# A minibinder for ThiS, mutation by mutation

The target is the thiamine biosynthesis protein ThiS from Colwelliaceae.

Target sequence: MKIYINGEAFELPDTSELRCLDIVLAKALPINQQQQSFALALNGDFIGREDYQNTAVSENDSIDVLFPIVGG

Starting binder sequence: MIISGIAIFERQGQRFRIRFRIESKDPEKVLEMHRKLQRMFRILARENAPNLREDVEPSLGLERMLAARKGVNLEISLEQ

Predicted structure:
């Protein structure tokens, strides 16, 4: 399964169990980034963090992740 | 078309005020962006996050980025 995170392509195992957003993030993001607060949009739609485990990810989906800006 | 306002919500005893202004020549884009912001505000109001301010600021930044991709002028900020 091929997806995009912030425009960068990621190739993940093509299994139905890896179709949940929380699992995809656990596989695709470095562990230090997973510990940060971040905002996420799936195909241009904001997704709340409590909804990650209930959100399906499909082939060619685009995920935008924004981390906190220090001093910003 | 311009829609502006202030959203007020409370999480864990803290009150948050978010000022926004949405502008575009295409009224349907303004209305759509307004609906998206209202949905995000409802989600932010219900989340149980330990760092409320750290969650809100990235969410506002994300919406600015999404608006810019659609050619919509979005000004949005968290008031202290």
């Amino acid at each position: 399964m091929k997806i995009y995170i912030n425009g960068e392509a990621f190739e993940l195992p093509d299994t139905s169990e890896l179709r949940c957003l929380d699992i995809v993030l656990a596989k695709a993001l470095p562990i230090n980034q997973q510990q940060q607060s971040f905002a996420l949009a799936l195909n241009g739609d904001f997704i709340g963090r409590e909804d990650y485990q209930n959100t399906a990810v499909s082939e060619n989906d685009s995920i935008d992740v924004l981390f906190p800006i220090v001093g910003g | 078309m311009i829609i502006s306002g202030i959203a007020i919500f409370e999480r864990q005893g803290q009150r948050f005020r978010i000022r926004f202004r949405i502008e575009s020549k295409d009224p349907e884009k303004v209305l759509e962006m307004h609906r998206k912001l209202q949905r995000m505000f409802r989600i932010l109001a219900r989340e149980n996050a330990p760092n409320l301010r750290e969650d809100v600021e990235p969410s506002l930044g994300l919406e600015r980025m999404l608006a810019a991709r659609k050619g919509v002028n979005l000004e949005i900020s968290l008031e202290q």

All structures here are computed, and every effect on binding is a prediction drawn from a model's assessment of the interface, not a measurement.

## Around target residues G44 to F46

The first candidate carries R39M in helix 1 and is a far poorer predicted binder than the starting design, which serves as the reference. Binder R39 hydrogen-bonds to the backbone of target F46. Methionine keeps much of arginine's length but has neither its charge nor its hydrogen-bond donors, and the binder can no longer be placed reliably. A long side chain alone seems insufficient here.

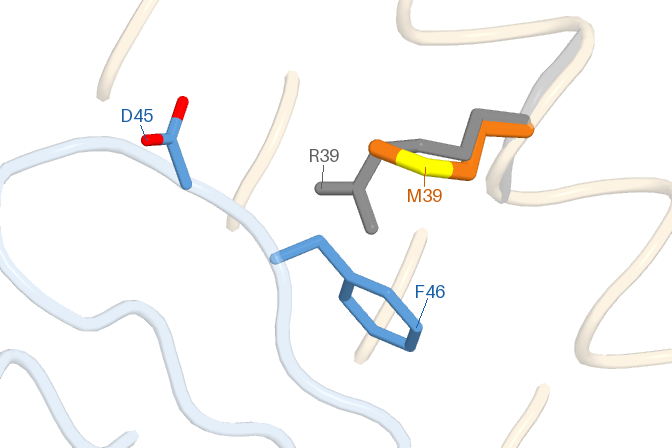
R39M laid onto the reference pose, with the old side chain in gray, the new one in orange, and target D45 and F46 in blue. Each close-up shows one of several predicted models, with close polar atoms joined by dashes; only those that persist from model to model count as bonds in the text.

S59N, in helix 2, is predicted to be severely damaging. The reference's small serine rests against target F46, whereas the candidate has no dependable binding pose. Asparagine may be too bulky or too polar for the space beside that ring.

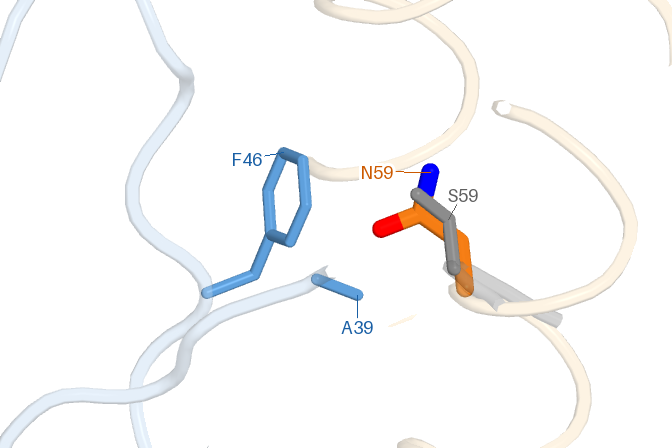
S59N with target A39 and F46.

K36N/E54Q alters both helices and gives a much poorer predicted binder. Binder K36 forms a salt bridge with target D45 and a hydrogen bond to the backbone of G44, while binder E54 only grazes target S37 and P68. Losing the lysine's reach and charge is the likelier cause, but the new pose is uncertain and the mutations are not tested separately.

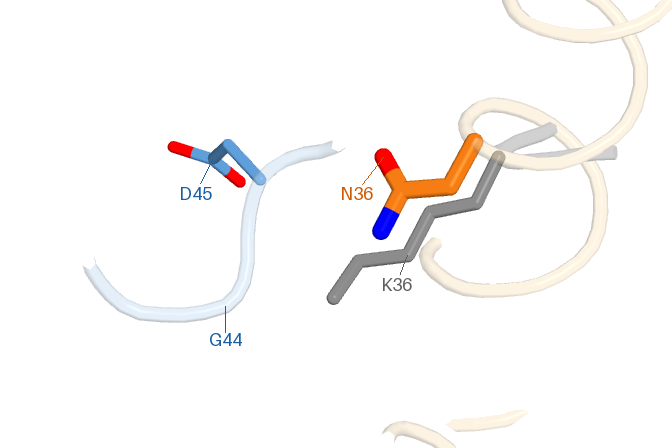
K36N with target G44 and D45.

## The target's A39–A41 strand and the neighboring loop

K36T/L62M, again spanning both helices, is predicted to be strongly damaging. Threonine cannot reproduce the lysine's salt bridge to target D45. Methionine replaces a branched leucine, seated on target A39, L40 and A41, with a more flexible chain. With no trustworthy model of the complex, either mutation could be responsible.

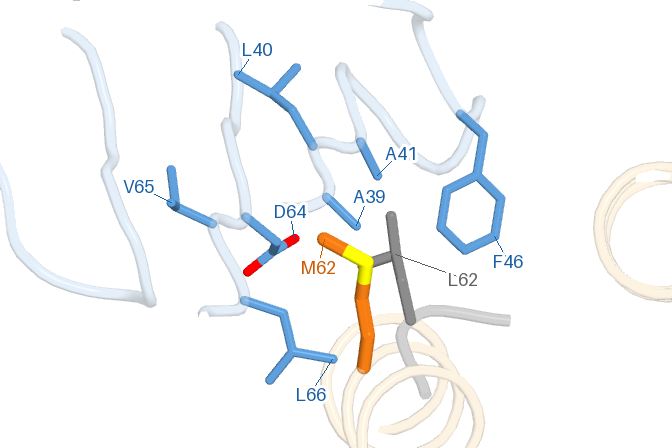
L62M with the surrounding target residues, including A39, L40 and A41.

Pairing mutations in helices 1 and 2 as I43L/L62A yields a far poorer predicted binder. In the reference, binder I43 lies against target F46, and leucine would change the shape of that contact. Alanine at binder position 62 removes most of the side chain that covers the target strand. Lost hydrophobic packing is a plausible explanation, although the candidate's placement is unresolved.

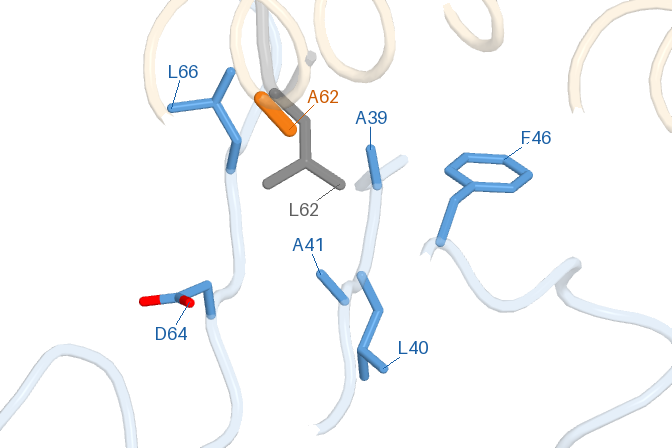
L62A laid onto the reference pose, near target A39, L40, A41 and F46.

R39K, in helix 1, is predicted to be tolerated, leaving the design about level with the reference. The lysine makes no persistent target contact, so arginine's hydrogen bond to the backbone of target F46 appears dispensable. Set beside R39M, this suggests that positive charge is what matters, perhaps because the acidic target D45 is nearby. The mutation is not carried forward.

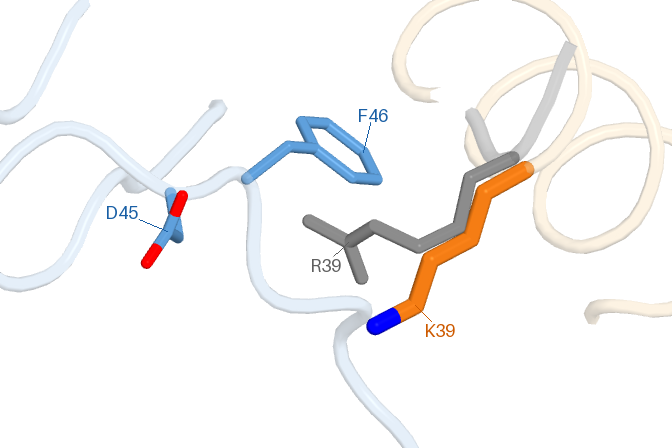
R39K with target D45 and F46.

L62F/E63D changes adjacent residues of helix 2 and is predicted to be highly damaging. A rigid phenylalanine ring may fit poorly where leucine meets target A39 to A41. Binder E63 only brushes target F46, but its shortening cannot be excluded as a cause, and there is no reliable pose to inspect.

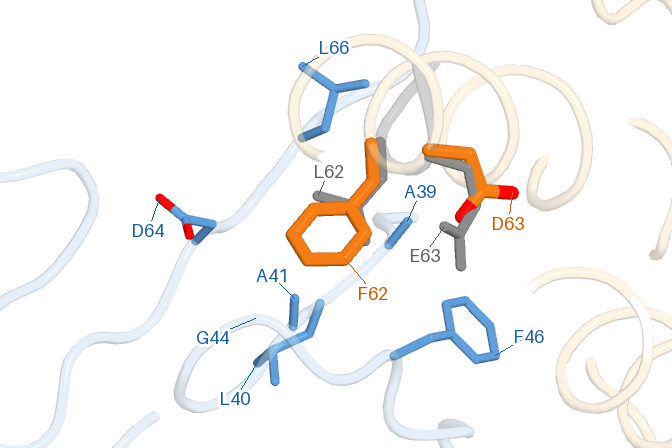
L62F/E63D laid onto the reference pose, near target A39, L40, A41 and F46.

## Helix 1 and the loop that follows it

The candidate with I43M in helix 1 is a poorer predicted binder. Methionine still lies against target F46, as isoleucine does, but binder R46 loses its salt bridge to target D51. The branched isoleucine may help position this part of the helix. A mutation can keep its own contact while disturbing one a turn away.

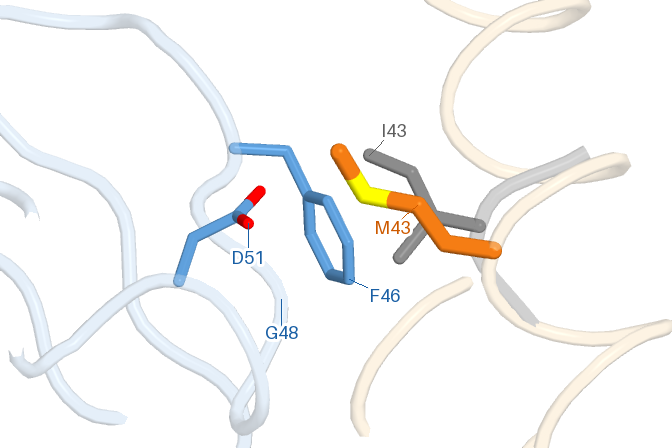
I43M with target F46, G48 and D51.

E47D/E63D, in the loop and helix 2, is predicted to be damaging. Binder E47 normally engages target R49 through both a salt bridge and a hydrogen bond to its backbone. Aspartate keeps the charge but is one carbon shorter and may not reach. This reading is tentative, since the pose is uncertain and E63D is also present.

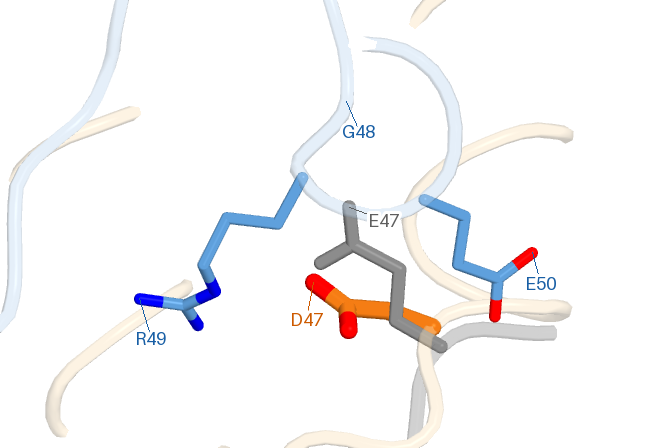
E47D with target G48, R49 and E50.

L44F, in helix 1, makes a poorer predicted binder. Both leucine and phenylalanine only skim target F46, so the larger ring adds no evident packing. Binder E47 now sits near the like-charged target E50, but the contacts offer no clear explanation for the result.

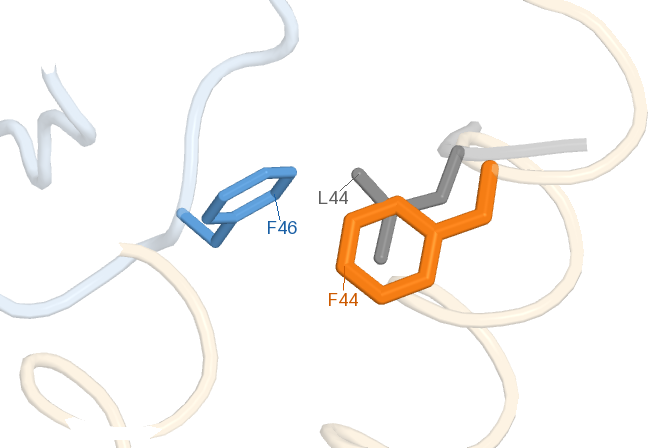
L44F with target F46.

R39V, also in helix 1, is predicted to be severely damaging. Valine cannot donate arginine's hydrogen bond to the backbone of target F46, and no convincing complex emerges. Like methionine, and unlike the tolerated lysine, it is uncharged, which again points to a need for positive charge.

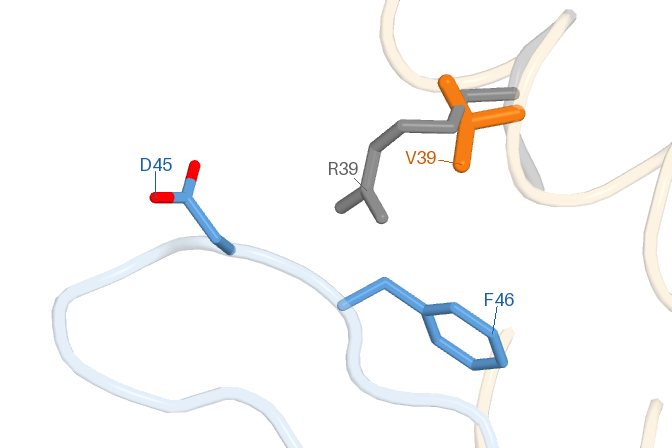
R39V laid onto the reference pose, beside target D45 and F46.

With R39Y/R46P in the same helix, the candidate is a much poorer predicted binder. Tyrosine removes the charge at binder position 39, and proline removes the arginine that pairs with target E50 and D51. Proline can also distort a helix because it lacks a backbone amide hydrogen. Any of these effects could explain why the binder's position becomes uncertain.

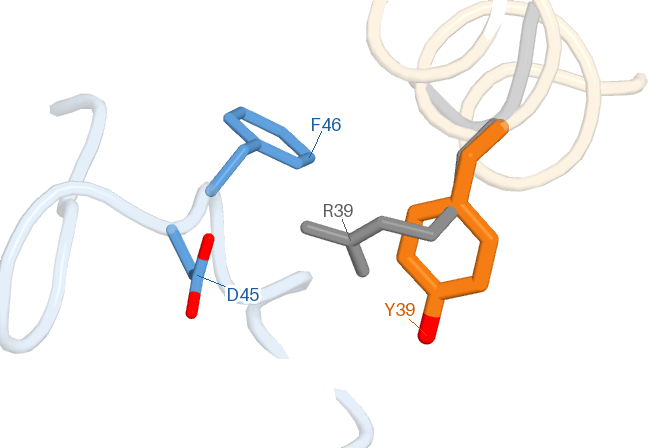
R39Y laid onto the reference pose, beside target D45 and F46.

## Helix 2 near target F38 and F67

P58F, in helix 2, is predicted to be damaging. The proline touches target F67 and P68, and phenylalanine extends this contact to target S37, F38 and L66. Elsewhere, binder E47 gains packing against target R49, while binder R46 loses its salt bridge to target D51. The bulky ring may shift the binder, so touching more of the target need not mean a better fit.

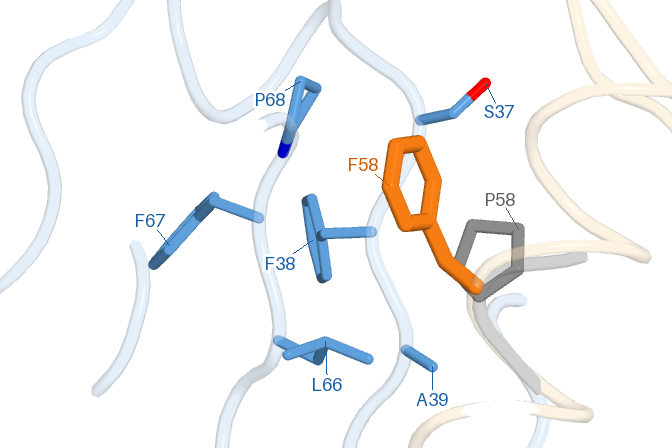
P58F with target S37, F38, A39, L66, F67 and P68.

D55Y, a turn earlier in helix 2, is predicted to be advantageous. Aspartate forms a hydrogen bond with target S37 and a salt bridge with target R49. Tyrosine instead lies against target F38, A39 and R49 and hydrogen-bonds to that arginine's backbone. An aromatic ring with a polar tip seems to suit this partly nonpolar patch. Binder E47 again approaches target E50, so that repulsion need not be decisive. This candidate becomes the reference.

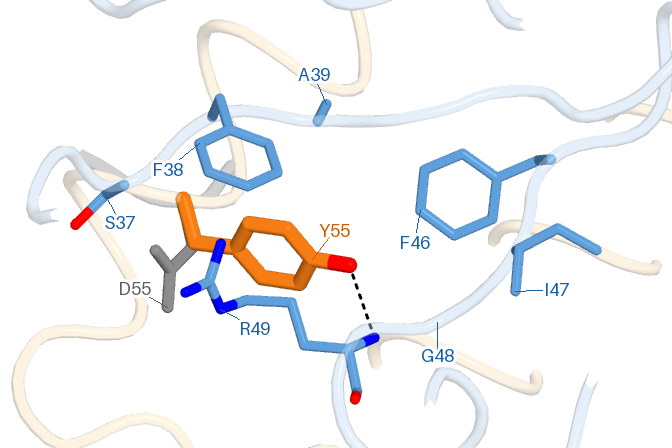
D55Y with nearby target residues, including S37, F38, A39 and R49.

Adding P58T/S59A to helix 2 gives a far better predicted binder than the D55Y reference. There, proline rests only on target P68, whereas threonine meets target F38, A39, L66 and F67. Alanine keeps serine's contact with target F46. Binder L44, E47 and E54 gain packing against target F46, G48 and S37, respectively. Hydrogen bonds are lost between the backbone of binder N48 and target E50, and between binder Y55 and the backbone of target R49.

Threonine may fill the site without phenylalanine's bulk, while alanine favors helix formation and offers the target ring a nonpolar neighbor. Neither mutation can be credited alone. Both join D55Y in the new reference.

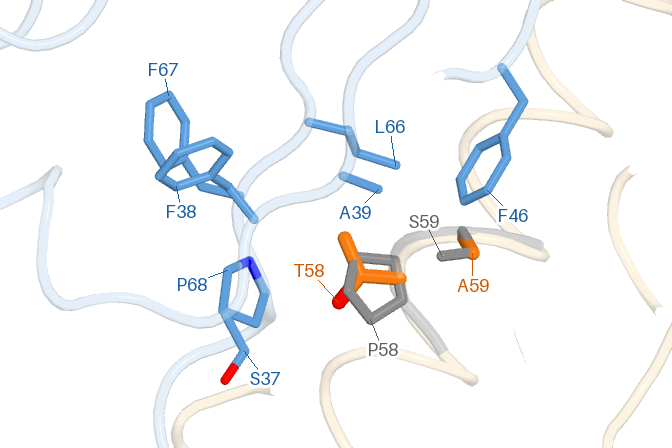
P58T/S59A with nearby target residues, including F38, A39, F46, L66 and F67.

M40Y/T58W, in helices 1 and 2, is predicted to be strongly damaging relative to that reference. Tyrosine retains methionine's contact with target F46. Tryptophan keeps target L66 and F67 but trades F38 and A39 for P68 and I69. Binder R39 loses its hydrogen bond to the backbone of target F46, and binder E54 no longer rests on target S37 and P68. Excess bulk at position 58 would agree with P58F, although M40Y may contribute. Neither mutation is kept.

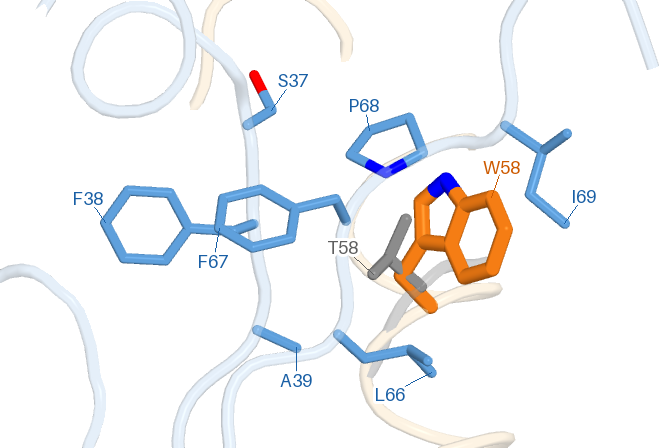
T58W with nearby target residues, including F38, A39, L66, F67, P68 and I69.

## The interface as a whole

The best design overall carries D55Y/P58T/S59A. It is a far better predicted binder than the starting design, and its interface is modelled with confidence.

Final binder sequence: MIISGIAIFERQGQRFRIRFRIESKDPEKVLEMHRKLQRMFRILARENAPNLREYVETALGLERMLAARKGVNLEISLEQ

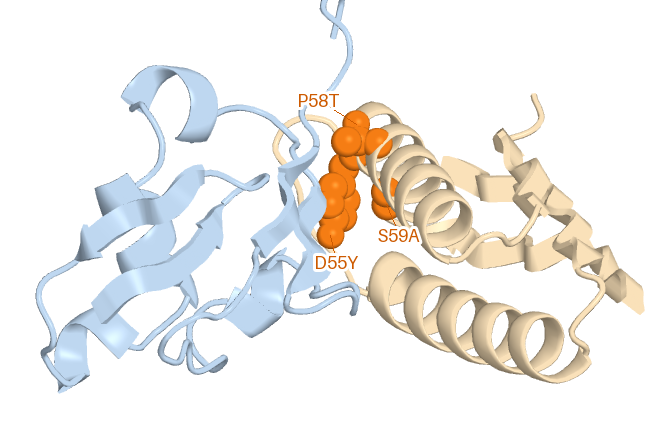
The final complex, with the target in pale blue, the binder in pale orange and the side chains of D55Y/P58T/S59A as orange spheres.

On helix 2, the predictions favor closely fitted packing around target F38 to A41: tyrosine at binder position 55, a compact threonine at 58 paired with alanine at 59, and leucine at 62. Every replacement of L62 comes with another mutation, so that preference is less certain. Target F46 is covered by the nonpolar binder residues M40, I43, L44 and A59, with isoleucine preferred to methionine at 43.

Around this core, the predictions favor positive side chains facing the target's acidic residues. Binder K36 pairs with target D45, binder R46 with target D51, and the untested binder R69 with target D64. Binder position 39 accepts arginine or lysine, and glutamate at 47 appears to supply the reach needed to meet target R49.

The predictions argue against uncharged residues at binder position 39, asparagine at 59, and large aromatic rings at 44 or 58. Less directly, from combined mutations, they also discourage giving up binder K36, R46 or L62.